The target is MobA from Reinekea, a molybdopterin-guanine dinucleotide biosynthesis protein. The site is a largely helical surface formed by a stretch near its N-terminus and by its C-terminal end, mixing exposed tryptophans and leucines with charged side chains.

Target sequence: MSAAILLLSGGRSTRMGQDKATLAWAGQSLLSWQRHRFERAGSRVLCGLSDRFADYPGPLAGIDSACAACPDLEGFVVVPVDMPSLSSAAVQYLARQGAEKQRLSAFVGHPMPLYVPNSPAIAQLLARWLADPEGPRSVTALIEHQDGQWLAPEPYQNELTNINTPDQWRHFLAGELHP

The starting design is a 68-residue minibinder: SEQERREAKEILEKFLKQFQELRARTKNPDVRAMAEIFIEVIKKALEKGLIPSERFVDYAEFVLAAAQ

Co-folded model of the target and the binder:
């Protein structure tokens, strides 16, 4: 049984005002493609959930929404849309390691993809942080606060690449062409 | 194999034509920029005799469908 996936839209450009239109369209296309390919691999895919804390969009808000909307899930893997090289095998490995220990789990150096156990403790923490305008907003802060598990990225290290710029798109596509 | 390289060339030439047509017809500058990236990458692949992965083919087809 494949782990449930929360796809977090990469609609926010890290380079405001520069090639933003190209990145926005590519991000929308990538969201749809990512959803389709993980569904074909057998995963339940969550995306487009309503945030309860709309003033502070971000990955923790998305995680909070998934916990609230799907209390039937024991856990899920947060997958950023802008990692098109990430395999279902890597996602399932992360989910197995995290579910075994019931711990937030990520690869060393990469706070996403992230396994999240859907526990009352995590949901309550996220609600407190998101209600506080000065609360932490980073995924790393969540992992560290909850004494999460940092896993060796091998053999998946090359799948953990974000794509945000035209040069990164060229690199991603070129990497899919082999001698 | 030589057969794999022939099949790869045919696939890439088909995609090249499709992305060139998309670049010419689209009124969306985002789509045009993405088509330009595909064209550049495919031309280099053809020059070097490279073979596209299944992921490349799947994503290229998805982009062409989504851009219609």
């Amino acid at each position: 049984m494949s782990a449930a996936i929360l796809l977090l839209s990469g609609g926010r450009s890290t380079r405001m005002g520069q090639d933003k239109a190209t990145l926005a369209w590519a991000g929308q296309s990538l969201l749809s493609w990512q959803r389709h390919r993980f569904e074909r691999a057998g995963s339940r895919v969550l995306c487009g959930l309503s945030d309860r804390f709309a003033d502070y969009p971000g990955p923790l808000a998305g995680i909070d929404s998934a916990c609230a909307a799907c209390p039937d899930l024991e856990g899920f893997v947060v997958v950023p849309v802008d990692m098109p090289s990430l395999s279902s095998a890597a996602v399932q490995y992360l989910a197995r390691q995290g579910a075994e220990k019931q711990r937030l789990s990520a690869f060393v150096g990469h706070p996403m993809p992230l396994y999240v156990p859907n526990s009352p403790a995590i949901a309550q923490l996220l609600a407190r942080w998101l209600a506080d305008p000065e609360g932490p907003r980073s995924v790393t802060a969540l992992i560290e606060h909850q004494d999460g598990q940092w896993l060796a990225p091998e053999p998946y290290q090359n799948e953990l690449t974000n794509i945000n710029t035209p040069d990164q798109w060229r690199h991603f596509l070129a990497g899919e062409l082999h001698p | 194999s030589e057969q794999e390289r022939r099949e790869a060339k045919e696939i890439l030439e088909k995609f090249l034509k499709q992305f060139q047509e998309l670049r010419a017809r689209t009124k969306n500058p985002d789509v045009r920029a993405m088509a330009e990236i595909f064209i550049e990458v495919i031309k280099k692949a053809l020059e070097k005799g490279l073979i596209p992965s299944e992921r490349f083919v799947d994503y290229a087809e998805f982009v062409l469908a989504a851009a219609q």

It meets the target through helix 2, helix 3 and the loop between them. The structures here are models, and every effect on binding is a prediction drawn from them. Each variant swaps binder residues and is compared with the reference, the best design so far.

## Variant 1: V31S, L50F

V31 rests on the target's W25, while loop residue L50 lies against its L177, H178 and P179. Taken together, V31S and L50F appear binding-neutral in the model, so the reference stands. S31 only grazes W25, but F50 keeps leucine's partners, suggesting room for a ring beside the target's tail.

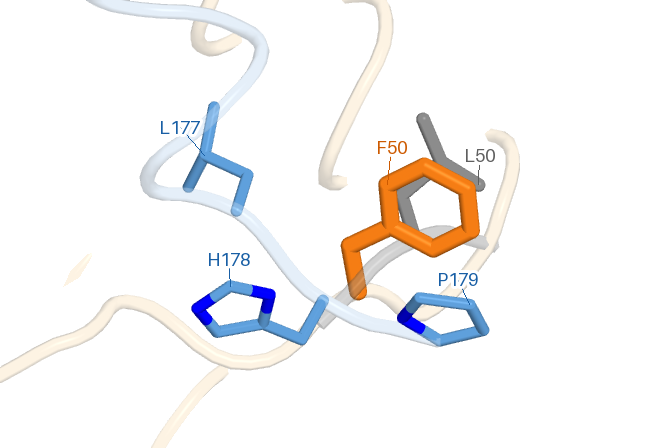
L50F beside target L177, H178 and P179, with the old side chain gray, the new one orange and target residues blue. Only one of the repeated predictions is pictured each time, with dashes for its possible hydrogen bonds; the text follows the consensus of the predictions, so the two can differ.

## Variant 2: L12I, I37S, D58E, V63M

L12 brushes target L177, I37 packs against target P166 and R170, and V63 against target W25. D58 hydrogen-bonds to the target's W33 and pairs with its R40. Following these swaps, the binder is predicted to bind more weakly, and they are dropped.

S37 loses P166, E58 keeps only the salt bridge, M63 shifts to target S29, and I12 has no stable partner. Reduced nonpolar cover and the missing hydrogen bond are both plausible costs.

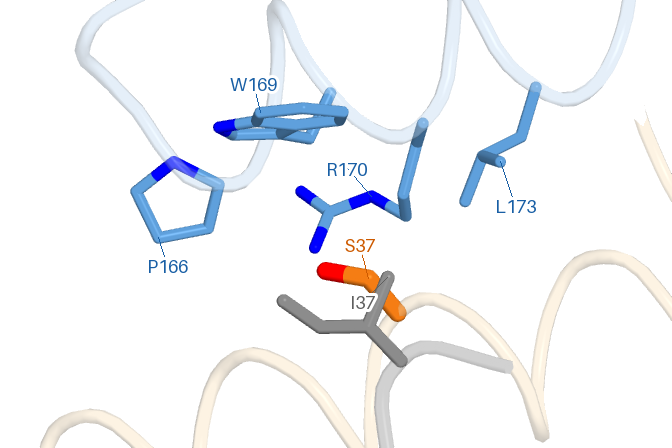
I37S near target P166, W169, R170 and L173.

## Variant 3: D30E, L50A, F56H, D58E

D30 touches target W25, L50 holds the target's tail, F56 lies on its L173, E176 and L177, and D58 engages its W33 and R40. The forecast for this set: it seems to hurt binding severely, and it is discarded.

The model finds no reliable placement for the binder, so new contacts cannot be read. Shrinking L50 while making F56 polar may strip too much hydrophobic surface, but no single swap can be blamed.

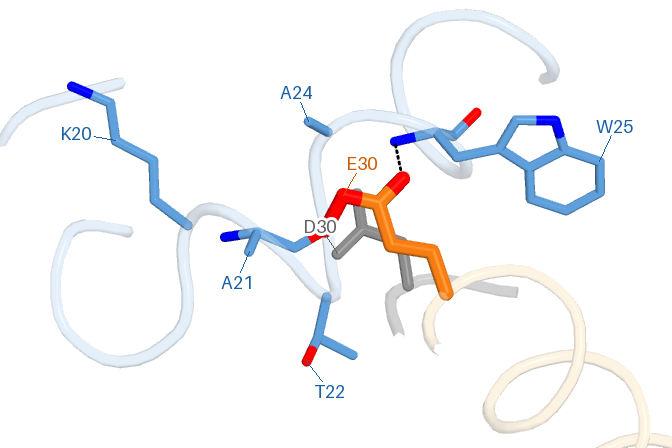
D30E near target T22, A24 and W25.

## Variant 4: E40L, D58P, Y59W, F62Y

Binder E40 and D58 form salt bridges with target R170 and R40, respectively. Y59 contacts the target's L30, W33 and W169, and F62 its S29, S32 and W33. As a group, the swaps appear to disfavor binding in the model and are not kept.

Both salt bridges vanish, although W59 reaches S29 and Y62 hydrogen-bonds to S32. Proline, lacking a backbone NH, may also distort helix 3, where R55 and F56 lose some packing.

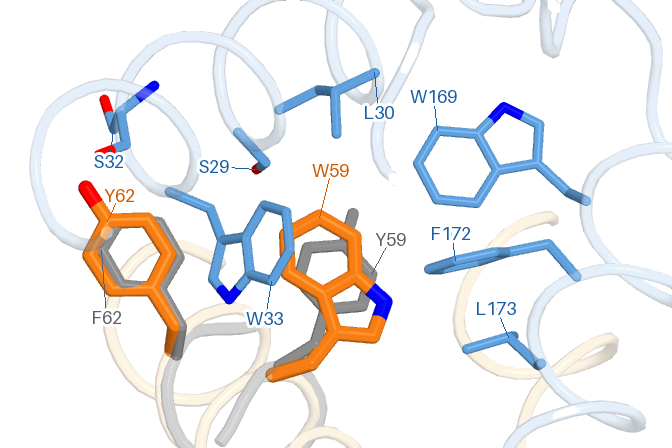
Y59W and F62Y among target S29, S32, W33 and W169.

## Variant 5: Y59F, A67G

Y59 sits among target L30, W33 and W169, while A67, near the end of helix 3, skims target W25. With both swaps, the binder is expected to bind more strongly, and it becomes the reference.

F59 keeps those partners and adds target F172 and L173, while G67 makes no lasting contact. Losing the hydroxyl may let the ring settle into this nonpolar patch, though any benefit could depend on its neighbors and cannot be separated from A67G.

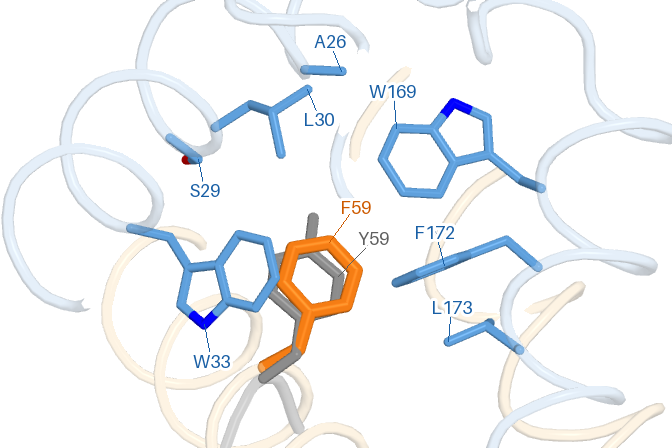
Y59F among target L30, W33, W169, F172 and L173.

## Variant 6: I37L, L50H, F56H, A66F

I37 covers target P166, W169 and R170, and A66 meets target W25. L50 and F56 flank target L177, with F56 also on L173. The computed verdict: these swaps seem to hurt binding greatly, so the reference is unchanged.

L37 retains only R170 and H56 loses L173, whereas H50 keeps leucine's contacts and F66 spreads to target Q28 and S29. Poorer coverage of the hydrophobic center probably outweighs the additions at the edge.

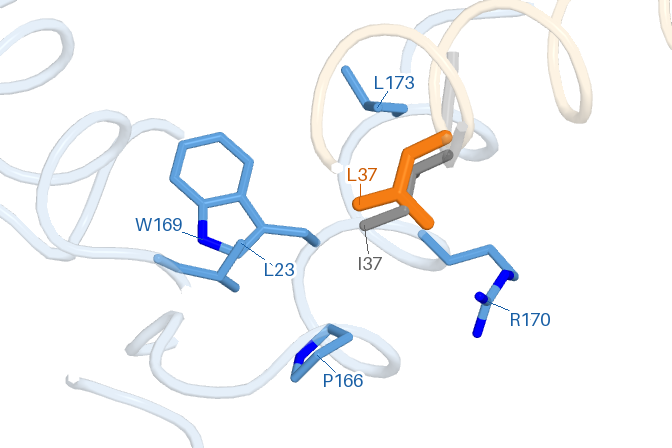
I37L near target P166, W169 and R170.

## Variant 7: V31A, L50I

V31 leans on target W25, and L50 spans target L177 through P179. Together, these swaps are predicted to disfavor binding heavily and are set aside.

A31 still meets W25, but I50 reaches only L177, and neighboring I51 loses its backbone hydrogen bond to target H178. Isoleucine branches close to the backbone, which may unsettle the loop despite its chemical similarity to leucine.

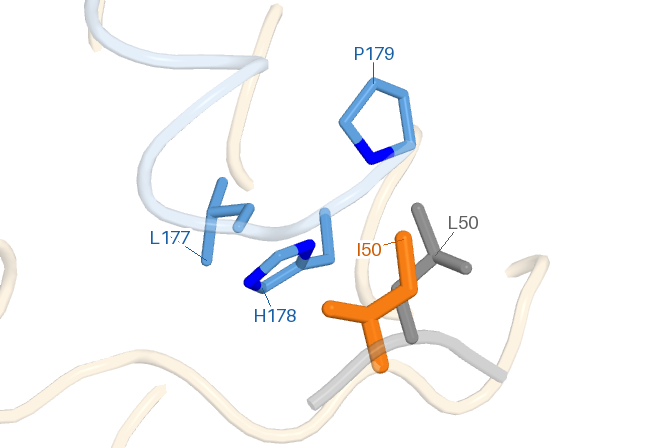
L50I beside target L177, H178 and P179.

## Variant 8: E40D, L50I

E40 pairs with target R170, and L50 lines the target's tail. Following E40D and L50I, modeled binding is weaker, and neither is retained.

D40 preserves the salt bridge, while I50 touches L177 and H178 but misses P179. With L50I shared by this variant and the previous one, its shape becomes the likelier culprit.

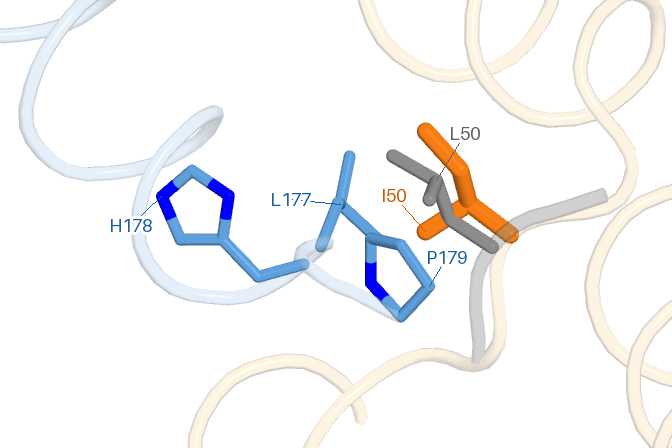
L50I against the target's tail, L177 to P179.

## Variant 9: S53P, F62Y

Loop residue S53 hydrogen-bonds to target E176 through both backbone and side chain. F62 rests on target S32 and W33. The prediction for this pair: it seems to damage binding badly, and the reference stays.

Y62 keeps the same partners, but P53 merely touches E176. Proline has neither a hydroxyl nor an NH to donate, so the lost hydrogen bonds are the probable cause.

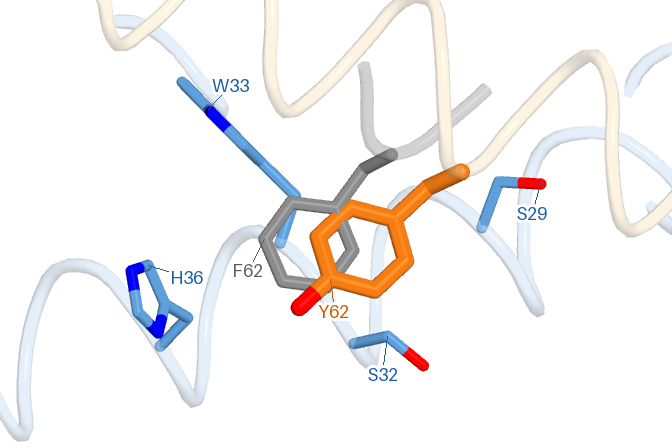
F62Y near target S29, S32, W33 and H36.

## Variant 10: E40S, L50K

Here again, E40 is paired with target R170 and L50 with the target's tail. In combination, E40S and L50K appear neutral for predicted binding and are not adopted.

S40 gives up the salt bridge, suggesting it is dispensable. K50 lies along L177 and H178 without reaching P179, so missing P179 cannot alone explain isoleucine's results. Lysine's unbranched stem may simply suit the loop better.

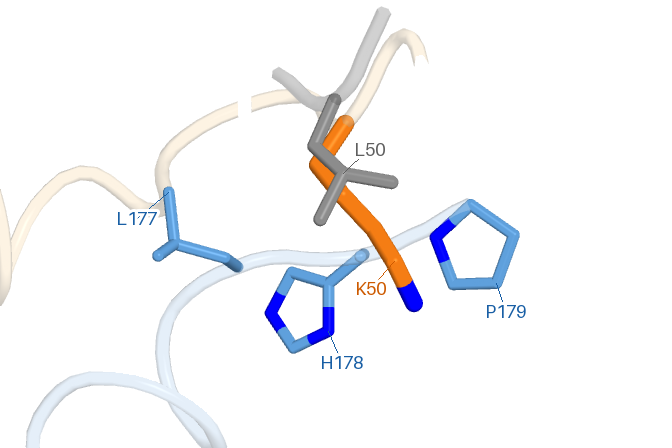
L50K beside target L177, H178 and P179.

## Variant 11: A33E, F62H

Binder A33, in helix 2, has no regular partner, while F62 sits on the target's S32 and W33. After these swaps, the binder is predicted to bind more strongly and takes over as the reference.

E33 just reaches target P166. H62 packs against target S29, S32 and W33 and hydrogen-bonds to the backbone there. A small polar ring plausibly suits this serine-lined edge, though E33 may contribute.

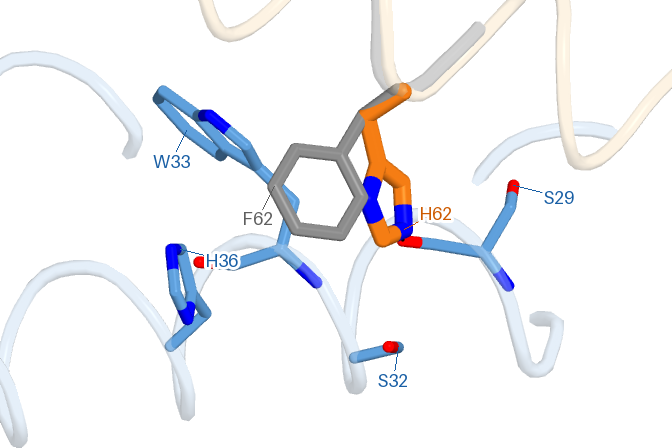
F62H near target S29, S32 and W33.

## Variant 12: R5K, A66E

R5, in helix 1, does not engage the target, and A66 grazes target S29. The model's reading: these swaps seem not to matter for binding, and the reference holds.

K5 remains out of contact. E66 hydrogen-bonds to target S29 and S32, but H62 and F59 each lose some contact, so gains and losses may cancel.

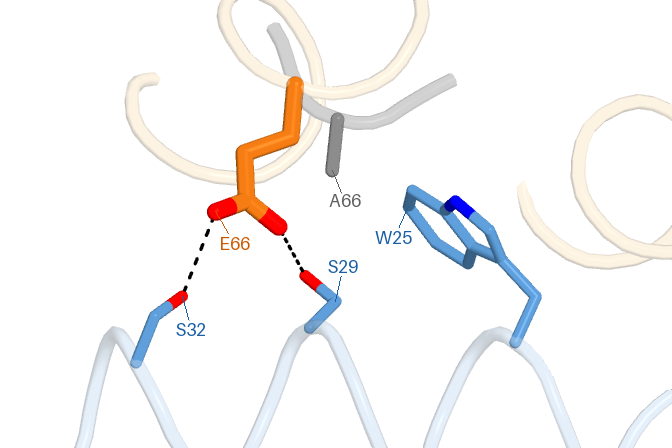
A66E near target W25, S29 and S32.

## Variant 13: R5K, K9R, A45G, G67A

R5, K9 and G67 have no consistent target contact, while A45 in helix 2 meets target L177. Collectively, the swaps appear binding-neutral in the calculation and are left behind.

K5 and R9 stay clear of the target, and A67 touches its W25. G45 largely releases L177, but binder V41 picks it up, perhaps compensating.

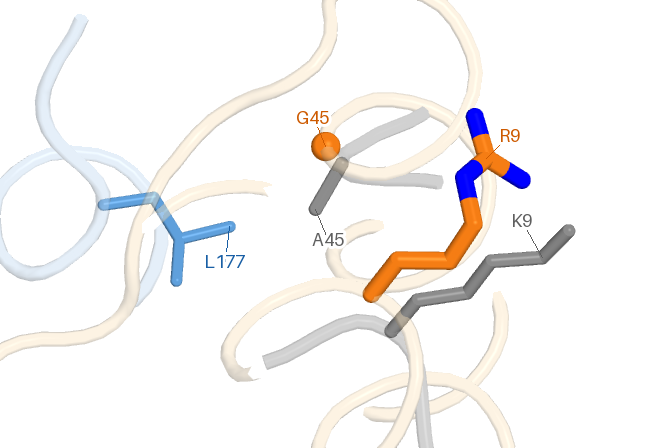
A45G and K9R, shown with target L177.

## Variant 14: E40Q, A45F, D58E, F59D

E40 and D58 pair with target arginines, and A45 abuts target L177. F59 nestles among the target's L30, W33, W169, F172 and L173. Following these swaps, predicted binding is far weaker, and they are rejected.

No dependable bound arrangement emerges. Burying aspartate's charge in a hydrophobic patch is a likely problem, and F45 may add crowding.

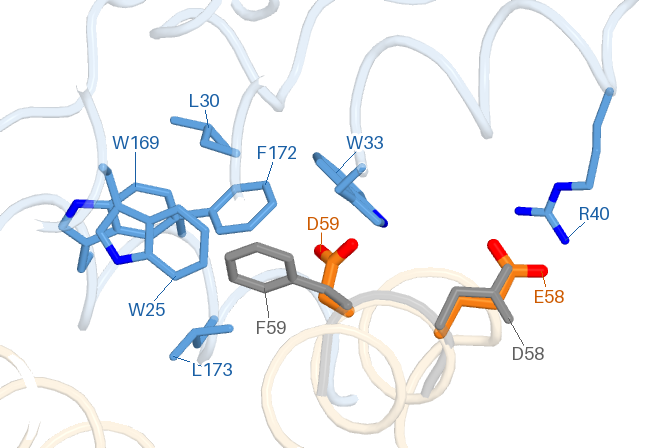
F59D and D58E laid onto the reference's pose, near target W33, R40, W169 and F172.

## Variant 15: K17R, D30E, A65V, A66E

K17 and A65 make no sustained target contact. In the current reference, D30 only skims target L23 and A24, and A66 target S29. The forecast for these swaps: they seem to help binding, and all are carried into a new reference.

E30 packs against target T22, L23 and W25 and hydrogen-bonds to the backbone from L23 through A26. E66 meets W25, adding a hydrogen bond through its own backbone, while R17 and V65 remain uninvolved. Glutamate's extra carbon probably brings the carboxylate at position 30 within reach of backbone NH groups.

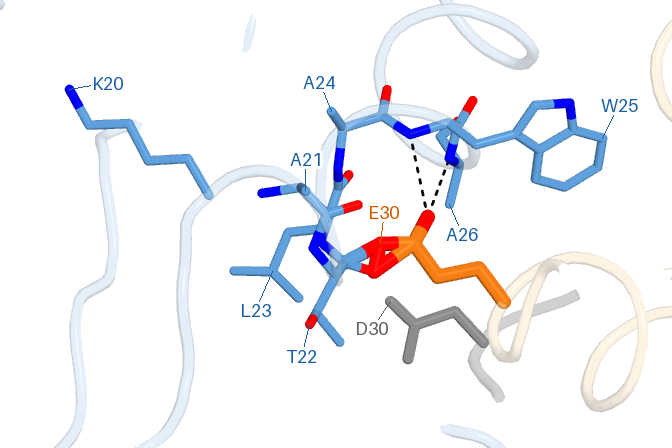
D30E beside target T22 through A26.

## Variant 16: E30D, E66A

These swaps reverse E30, which grips the target's L23 to A26 backbone, and E66, which lies on its W25. Taken together, they appear to disfavor binding in the model, so both glutamates stay.

D30 touches T22 and W25 but forms none of the backbone hydrogen bonds. A66 keeps its packing on W25 and loses its hydrogen bond. The result fits a need for reach at position 30, without isolating it.

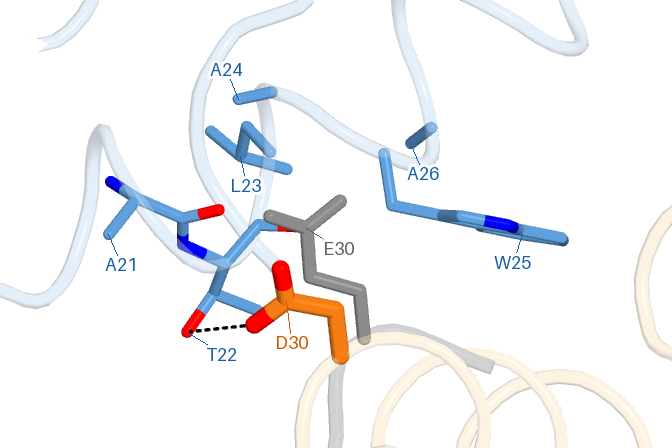
E30D beside target T22 through A26.

## Variant 17: F59Y, E66A

F59 now contacts target W33, W169, F172 and L173, and E66 contacts target W25. Following F59Y and E66A, the binder is expected to bind about as strongly as before, leaving the reference in place.

Y59 loses F172 and L173 at little apparent cost, while A66 keeps both the packing and the backbone bond to W25. Since E66A is tolerated here, E30D more likely explains the previous decline.

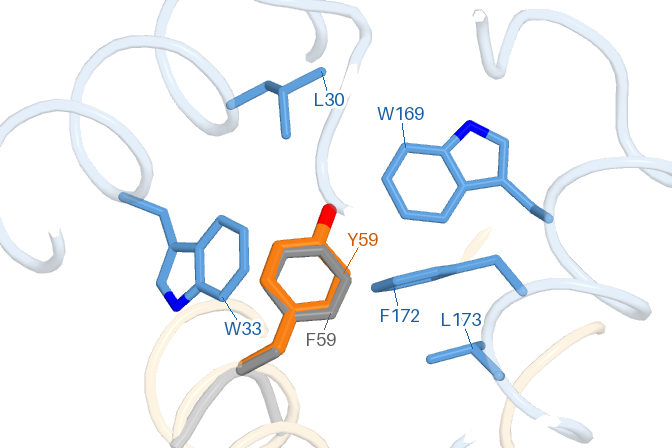
F59Y among target W33, W169, F172 and L173.

## Variant 18: L12F, F59Y

L12 in helix 1 brushes target L177, and F59 occupies the patch between target W33 and L173. The computed verdict: this pair seems to make little difference to binding and is not taken up.

F12 packs against L177 as binder A45 lets go, and Y59 again retains only W33 and W169. Any advantage of phenylalanine at 59 therefore seems to depend on context.

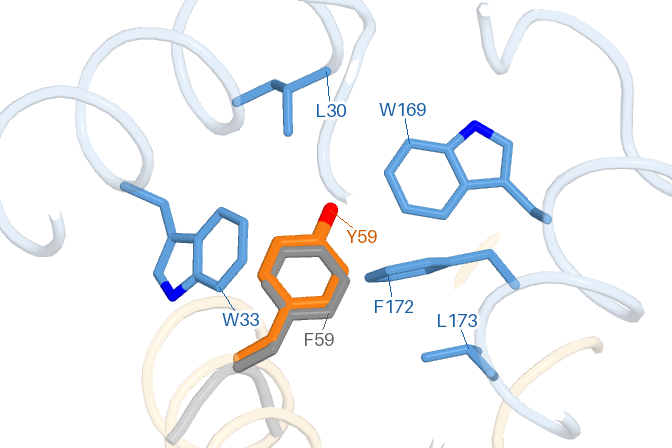
F59Y near target L30, W33, W169, F172 and L173.

## The resulting design

The best design overall is variant 15: SEQERREAKEILEKFLRQFQELRARTKNPEVREMAEIFIEVIKKALEKGLIPSERFVDFAEHVLVEGQ

It carries K17R, D30E, A33E, Y59F, F62H, A65V, A66E and A67G. Its interface is modeled with confidence, and it is predicted to bind far better than the starting design.

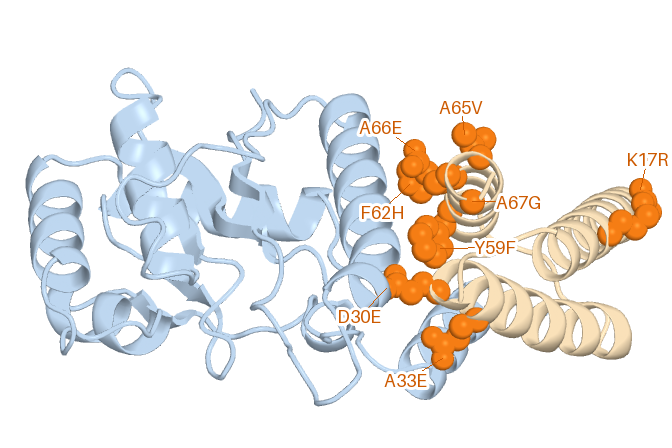
The final complex, with the target pale blue, the binder pale orange and side chains that differ from the start as orange spheres.

## What this target wants

The predictions favor a hydrophobic center, with binder I37, F38, V41, F56 and F59 covering the target's W169 to L177 region. Position 59 takes phenylalanine or tyrosine, with phenylalanine making the broader contact.

Around that center, they favor well-placed polar groups on the binder: glutamate at 30 to reach the target's L23 to A26 backbone, histidine at 62 beside its S29 and S32, and aspartate at 58 for its W33 and R40. In the loop, I51 and S53 hydrogen-bond to target H178 and E176, supported by binder R55 in helix 3. Position 50 accepts leucine, phenylalanine or lysine. Binder positions 40 and 66 and the tested sites in helix 1 look more forgiving.

The predictions argue against isoleucine at 50, proline at 53 or 58, histidine at 56, aspartate at 59, and serine or leucine at 37. Every variant combines swaps, so each of these preferences remains an inference.